# Replacements in a minibinder against Telluria group hemerythrin

The target was a hemerythrin from the Telluria group, possibly a single domain of a larger protein. Its site was a largely helical surface with an adjoining stretch near the N-terminus.

Target sequence: MHTLLWSSAMELGHAGMDESHRLLFESLGRLARLADREFTPAWGALVQRLEADFREEEALMERLAHPGLRAHREQHASMLAPLHRATGALLRGDPAPARQALAQLPHWFVLHIVSMDLALAEAAANPLPPALRTASGPLHTYN

Starting minibinder, 94 residues: MSEEKEELIDRVVLRMAVFQKEAFRFIKENPDDDPEASERVLRLYERMKRHAAEMQDLLDDDDEDDEDLIRRLRRLLEKVEELKDEYEEILRDR

Co-folded model of the target and the binder:
């Protein structure tokens, strides 16, 4: 197995995010073992799943008025860009860029988790105290 | 060779992850107890985020040969260990 395995070192303490991340890592491992004929549709499904997961995270951040949303979106785009280029090569019959990206994707995802998602998971589980919401300037301090 | 590179990548990434979780938990659990220590740990947390960004750029560089990559990974690991040492010093000082 060439990919980084899921471990408790990657757990954020948010059940939904942790389950989604664990399932993603399992999918990466299965995809790495597929023969080329089955790889193309599985790769497409992986990319679509990542896009959906990233959109859900960004939607959560919008609901929380999270100040890191812009930086988070930029990192998601940076992670997706090489995957989209690899999809292009794959559709032209060259799976090598996609397989190379797959080998590094677990490392990129862990770095994303520890740089961006840890604070998001905590904010989602334990909403900010009212005083902190007021200091950041929400329109509706009392609800 | 290739295995040596991949093992080093895994080591750097996992040590970054462990540090970030520990530092974040410290900041969360001690916000008003020792604000000076919390601010010092927050600065280390932010420095490790910059090392993680450097790591992402390094992994994205397709043109780098394995010898140069391994050298840069070892230097990055040293930076990670330096932050861990600084963190442990903060814990001892409070």
């Amino acid at each position: 197995m060439h990919t980084l395995l899921w471990s408790s070192a990657m757990e954020l303490g948010h059940a939904g995010m942790d389950e989604s991340h664990r399932l993603l890592f399992e999918s990466l491992g299965r995809l790495a073992r597929l023969a080329d004929r089955e790889f193309t549709p599985a790769w497409g499904a992986l990319v679509q799943r990542l896009e959906a997961d990233f959109r859900e995270e960004e939607a959560l951040m919008e609901r929380l008025a999270h100040p890191g949303l812009r930086a988070h979106r930029e990192q998601h785009a940076s992670m997706l860009a090489p995957l989209h280029r690899a999809t292009g090569a794959l559709l032209r019959g060259d799976p090598a860029p996609a397989r190379q990206a797959l080998a590094q994707l677990p490392h990129w995802f862990v770095l994303h988790i520890v740089s961006m998602d840890l604070a998001l998971a905590e904010a989602a589980a334990n909403p900010l105290p009212p005083a902190l919401r007021t200091a950041s300037g929400p329109l509706h301090t009392y609800n | 060779m290739s295995e040596e590179k991949e093992e080093l990548i895994d080591r750097v990434v996992l040590r970054m992850a462990v540090f970030q979780k520990e530092a974040f938990r410290f900041i969360k659990e001690n916000p008003d107890d020792d604000p000076e220590a919390s601010e010092r740990v927050l600065r280390l947390y932010e420095r490790m985020k910059r090392h993680a960004a450097e790591m992402q750029d390094l992994l994205d560089d397709d043109d780098e040969d394995d010898e140069d990559l391994i050298r840069r990974l070892r230097r990055l690991l040293e930076k990670v260990e330096e932050l861990k040492d600084e963190y442990e010093e903060i814990l001892r000082d409070r």

At the start, binder helices 1 and 2 lay against the target helix bearing H107, W108, L111, V114 and L118, and helix 1 also reached target L4, S8, A9 and E11. All structures and binding outcomes here were predicted, with no affinity measurements behind them. Each step made one or more replacements in the incumbent, the best design up to that point, and was compared with it.

## Step 1: M16K

Binder M16, on helix 1, only grazed target L111. With lysine there, the design came out behind in the prediction and was dropped. It had no reliable bound model, so the cost of putting a charge beside a hydrophobic surface was only a possible explanation.

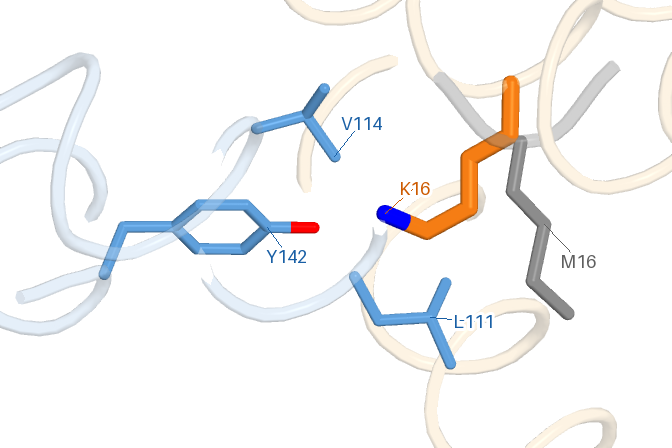
M16K near target L111, V114 and Y142, with the old side chain gray, the new one orange and target residues blue. These views use one predicted model apiece and draw its polar contacts as dashes; the text follows the consensus of the predictions, so the two can differ.

## Step 2: I9W/D10G/V18N

On binder helix 1, I9 rested on target H107, D10 touched target L4 and hydrogen-bonded to H107, and V18 brushed target A9. Predicted binding was far weaker, and the incumbent stayed. The variant could not be placed with confidence. Tryptophan's bulk, a lost hydrogen bond or glycine's tendency to loosen helices might each have contributed.

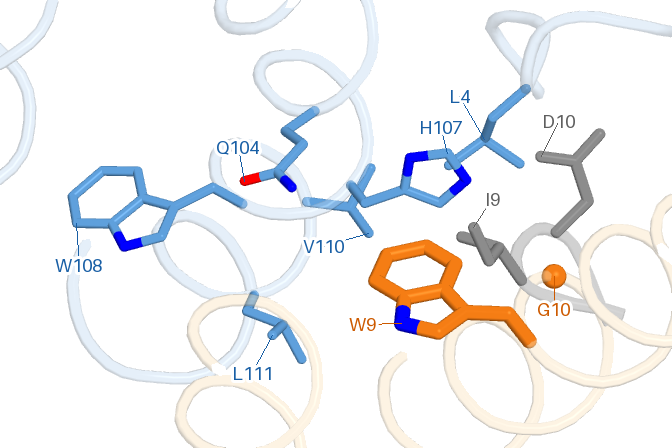
I9W and D10G near target L4, Q104, H107 and W108.

## Step 3: K21L/Y45I

Binder K21, on helix 1, hydrogen-bonded to the backbone of target S8 and E11 and lay against A9, while binder Y45, on helix 2, skimmed target V114 and L118. The variant came out about level and was not kept. Leucine met target L118, isoleucine made no lasting contact, and binder D10 left target L4. New hydrophobic packing may have offset the lost hydrogen bonds.

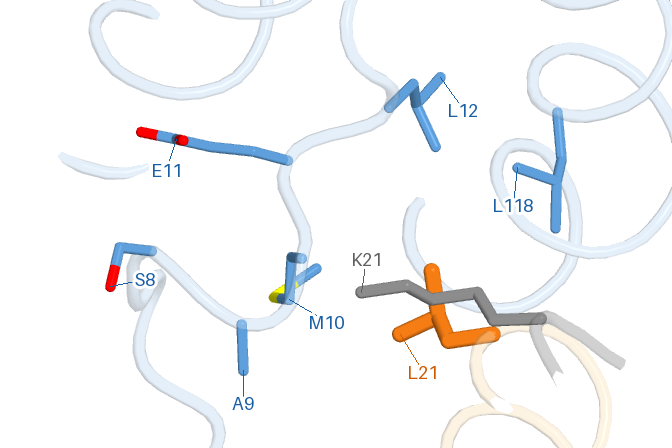
K21L near target S8, A9, E11 and L118.

## Step 4: L59I

Binder L59, on helix 2, leaned on target W108. Its isomer left predicted binding essentially unchanged, so leucine remained. Isoleucine touched target Q104 as well as W108, while binder D60 lost its packing against W108, suggesting an even trade.

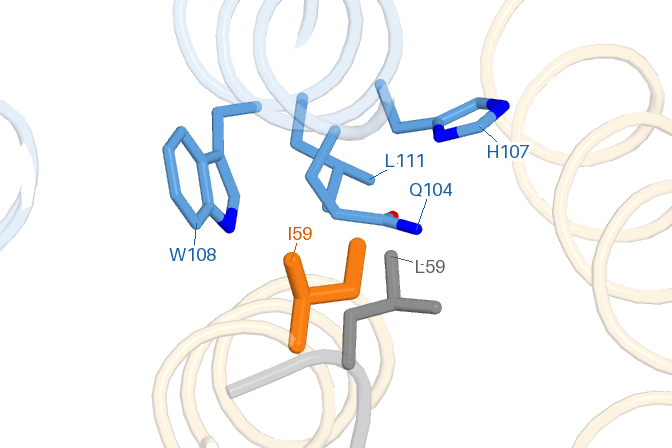
L59I near target Q104, H107, W108 and L111.

## Step 5: A17N/L59V

Binder A17, on helix 1, lightly touched target A9, V110 and V114, and binder L59 lay on target W108. The pair fell far behind in the prediction and was discarded. No trustworthy complex emerged. Asparagine may have been too large and polar for that close, hydrophobic spot, or valine too short to cover the tryptophan.

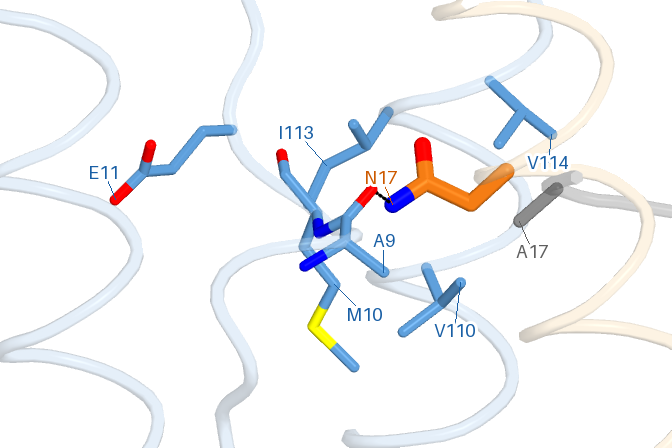
A17N near target A9, V110, I113 and V114.

## Step 6: Q20A/K21H/A52Y

Binder Q20, on helix 1, contacted target V114, binder K21 held the backbone of target S8 and E11, and binder A52, on helix 2, just reached target L111. Predicted binding weakened, leaving the incumbent in place.

The binder shifted on the site. Alanine kept target V114, histidine kept A9 without the backbone bonds, and tyrosine met V114 and S115. Binder Y45 gained target L118, but binder V13, F24 and K28 lost packing against target L111, A119 and E122, respectively. The large tyrosine may have levered helix 1 out of position, although it was not tested alone.

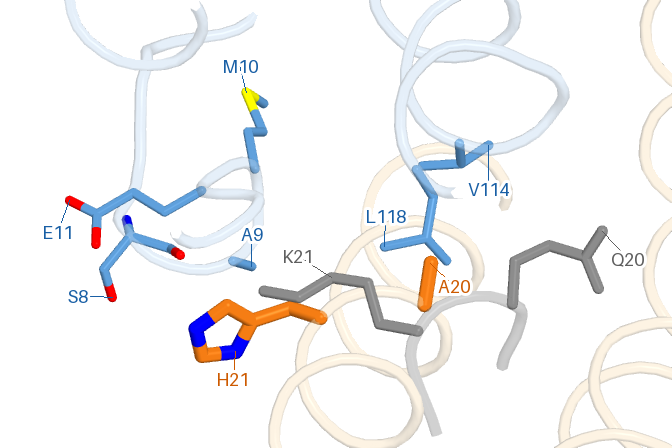
K21H and Q20A near target S8, A9, E11 and V114.

## Step 7: F24W

Binder F24, on helix 1, covered target L118, A119 and E122. The prediction scarcely distinguished tryptophan from phenylalanine, which was retained. The larger ring touched the same residues, so its extra area apparently added little.

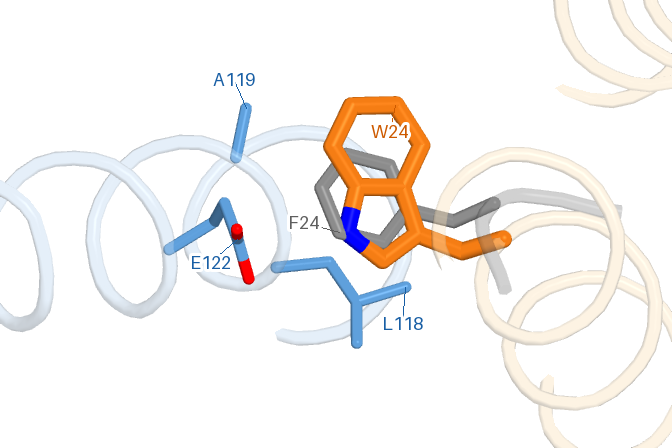
F24W near target L118, A119 and E122.

## Step 8: D10Q/A17M/Q56Y

Binder D10 engaged target L4 and H107, and binder A17 grazed target A9, V110 and V114. On helix 2, binder Q56 hydrogen-bonded to target Q75 and touched L111. This combination came out behind in the prediction and was set aside.

Methionine reached target I113 and V114, tyrosine lay on W108 and L111, and glutamine kept L4. The original hydrogen bonds at binder positions 10 and 56 disappeared, though binder E6 gained one to target H107. Binder V13 lost target H107, and binder L59 lost W108, so the added bulk may have displaced useful packing.

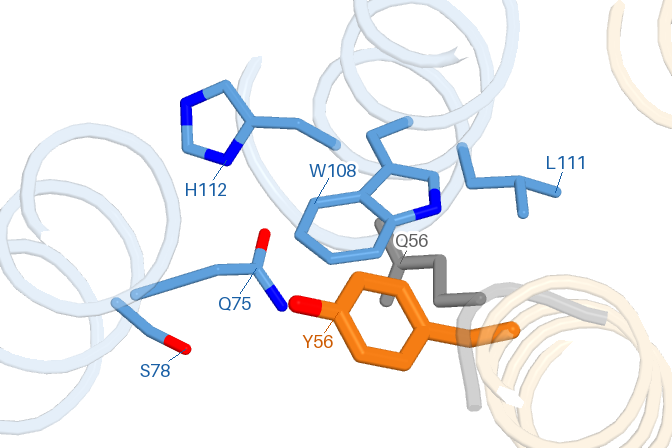
Q56Y near target Q75, W108 and L111.

## Step 9: A52M/Q56R

On binder helix 2, A52 made only glancing contact with target L111, while Q56 touched that leucine and bonded to target Q75. Predicted binding was far stronger, and this design became the incumbent.

Methionine settled against target L111 and S115, and arginine lay along W108 and L111. Binder A17 gained target V114 and binder L59 gained H107, while binder K49 lost S115. Flexible methionine probably filled space that alanine had left empty, and arginine's long chain and flat cationic tip could have suited the aromatic surface. Their separate contributions were unresolved.

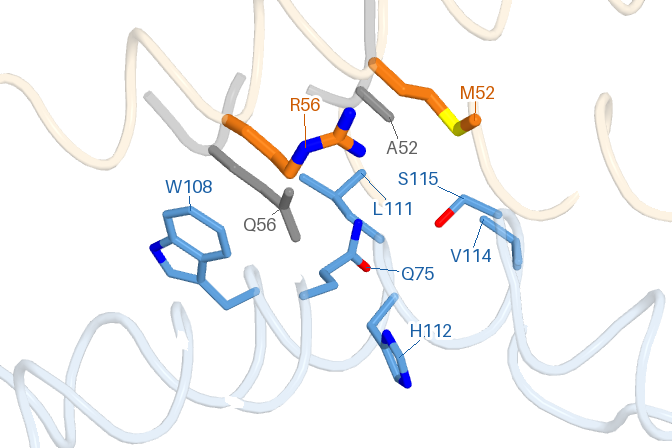
Q56R and A52M near target Q75, W108, L111 and S115.

## Step 10: A17V/R56M

Binder A17 now sat against target V114, and binder R56 against target W108 and L111. Replacing both put the design behind in the prediction, so neither change was carried forward.

Valine added target V110, and methionine added L139. Binder F24 and M52 also gained contacts, but binder D10 lost target L4 and binder V13 lost V110. Branched valine may have crowded helix 1, or arginine's charge may have mattered.

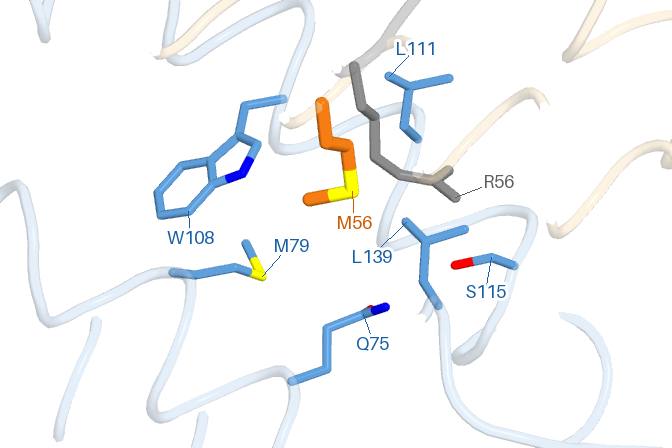
R56M near target W108, L111 and L139.

## Step 11: I9K

Binder I9, early in helix 1, rested against target H107. Lysine came out ahead in the prediction and joined the incumbent. It preserved that contact and hydrogen-bonded to target Q104, while binder M52 gained target V114. Its hydrocarbon stem likely stood in for isoleucine as its amine reached a polar partner.

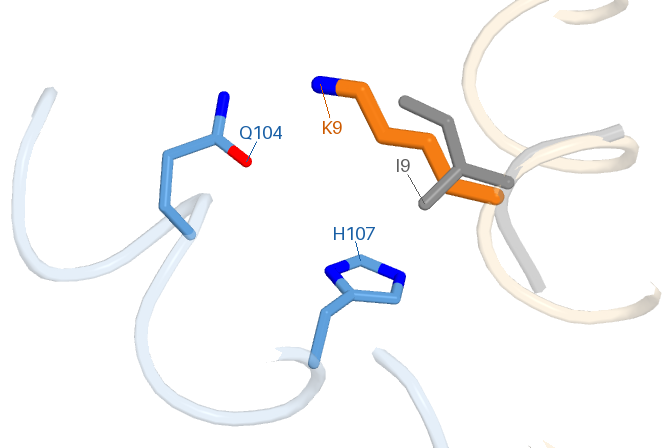
I9K near target Q104 and H107.

## Step 12: L69I

Binder L69, on helix 3, had no persistent contact with the target. Predicted binding held steady, and the replacement was not adopted. Isoleucine made no such contact either, as expected of a conservative change away from the interface.

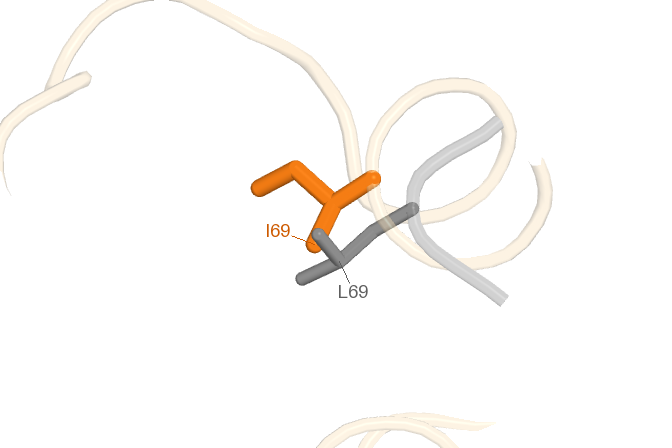
L69I, with no target residue near enough to be drawn.

## Step 13: L42A/K49A

On binder helix 2, L42 lay against target Y142, which binder K49 only brushed. The double alanine variant roughly tied with the incumbent and did not replace it. Neither alanine engaged the target, and binder F24 lost a contact with target L139. These C-terminal target residues seemed to contribute little.

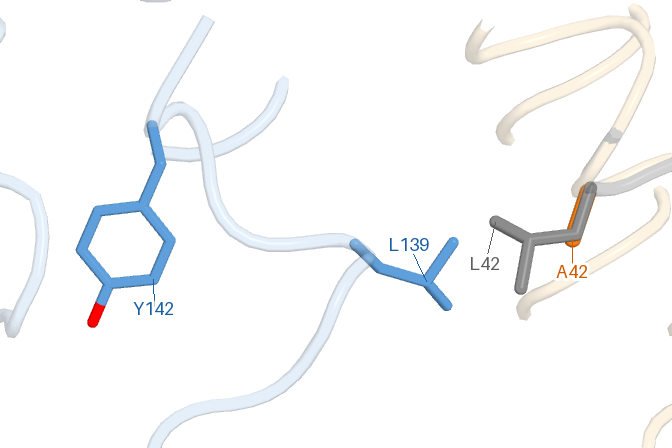
L42A near target L139 and Y142.

## Step 14: L42A/K49F

The same binder residues, L42 resting on target Y142 and K49 skimming it, became alanine and phenylalanine. There was no clear change in predicted binding, and the incumbent stood. Alanine was out of contact, and phenylalanine reached target S115, but binder M52 lost target V114, perhaps cancelling any gain.

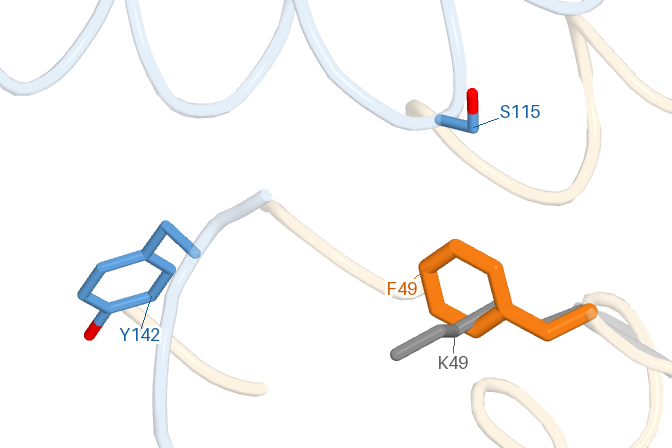
K49F near target S115 and Y142.

## Step 15: Q20M/M52A

Binder Q20 touched target V114, while binder M52 spanned target L111, V114 and S115. Weaker predicted binding ruled this pair out. The new methionine met target V114 and S115, but alanine hardly reached L111, and binder F24 lost target L139. Methionine on helix 1 apparently could not substitute for methionine on helix 2, though Q20M might have carried its own cost.

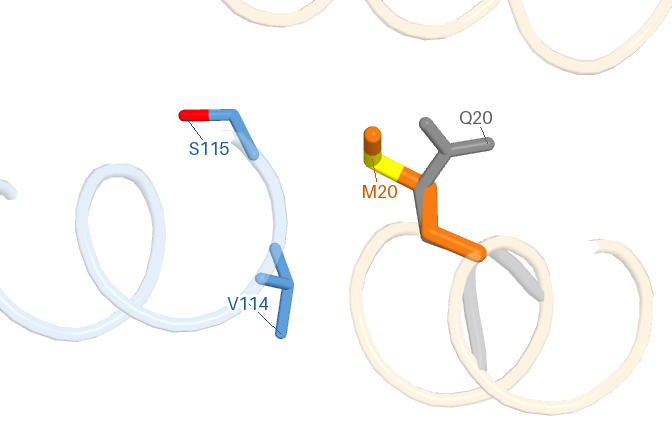
Q20M near target V114 and S115.

## Step 16: E6Q/I27Q/E29K

Along binder helix 1, E6 touched target H2, I27 touched target L139, and E29 had no regular target partner. The variant came out ahead in the prediction, and all three replacements were carried forward.

Binder Q6 kept target H2 and hydrogen-bonded to the backbone of A103. Binder Q27 and K29 made no lasting target contact, while binder loop residue D62 gained target Q104. Glutamine's amide, a hydrogen-bond donor unlike glutamate's carboxylate, offered a plausible reason, but the more positive overall charge or the change at position 27 could also have helped.

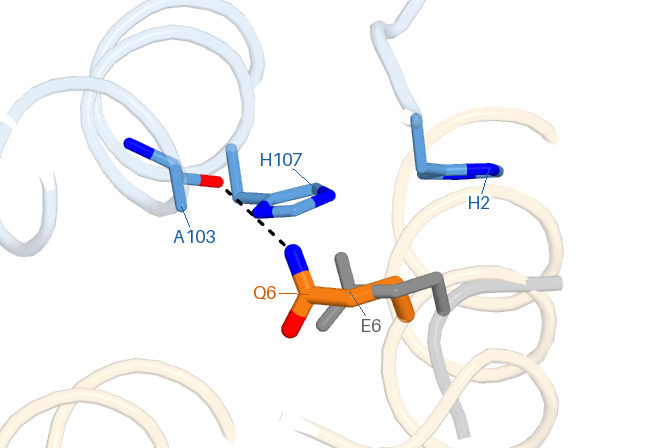
E6Q near target H2, A103 and H107.

## Step 17: K21M

Binder K21 hydrogen-bonded to the backbone of target S8, A9 and E11 and lay against A9 and L118. Predicted binding was weaker with methionine, so lysine stayed. Methionine contacted target M10, L12, V114 and L118 but made none of those bonds. Binder Q6 also lost its bond to target A103, and binder D10 its packing on target H2. Hydrophobic contact seemed insufficient compensation here, although leucine had broken even alongside Y45I in the starting design.

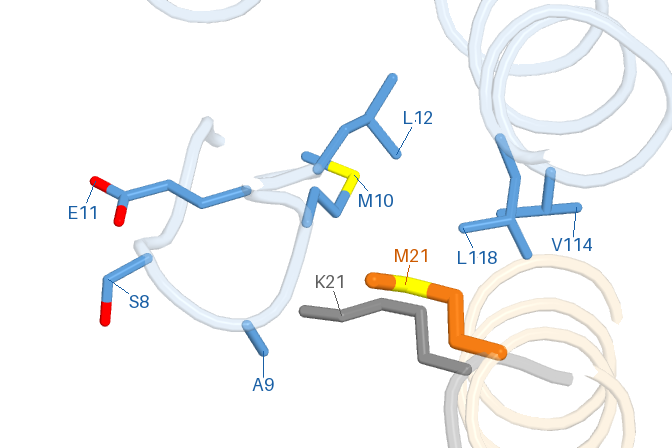
K21M near target S8, A9, M10, E11, L12, V114 and L118.

## The design with E6Q/I9K/I27Q/E29K/A52M/Q56R

The best design was the incumbent from step 16, which also carried the replacements of steps 9 and 11. Its interface was modelled with confidence, and its predicted binding was far stronger than that of the starting design.

Final sequence: MSEEKQELKDRVVLRMAVFQKEAFRFQKKNPDDDPEASERVLRLYERMKRHMAEMRDLLDDDDEDDEDLIRRLRRLLEKVEELKDEYEEILRDR

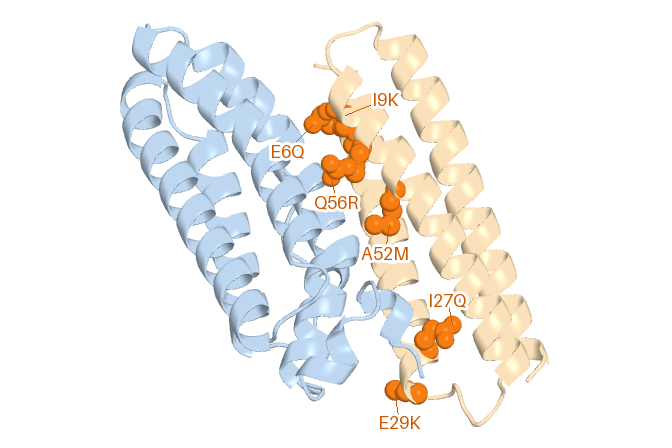
The whole final complex, with the target pale blue, the binder pale orange and side chains that differ from the start as orange spheres.

## What this target wanted from a binder

The predictions favored close coverage of target W108, L111 and V114. Binder helix 2 supplied flexible methionine at 52 and arginine at 56, introduced together, alongside M55 and leucine or isoleucine at 59. Helix 1 supplied hydrophobic V13, a small alanine at 17 and an aromatic ring at 24, where phenylalanine and tryptophan served about equally against target L118.

Around that core, the predictions favored hydrogen-bonding side chains: lysine at binder position 9 for target Q104, and lysine at 21 for the target's N-terminal backbone. Single replacements supported both. Binder Q6 and D10 fitted the same pattern, though their evidence came only from combined changes.

The changes to avoid were lysine at binder position 16, methionine at 21 and, less certainly, larger residues at 17 or tyrosine or alanine at 52. I9W/D10G/V18N and A17N/L59V brought the largest predicted losses, while the replacements tried at 42, 49 and 69 made little difference. Added hydrophobic contact often failed to strengthen predicted binding when existing packing or hydrogen bonds were lost with it.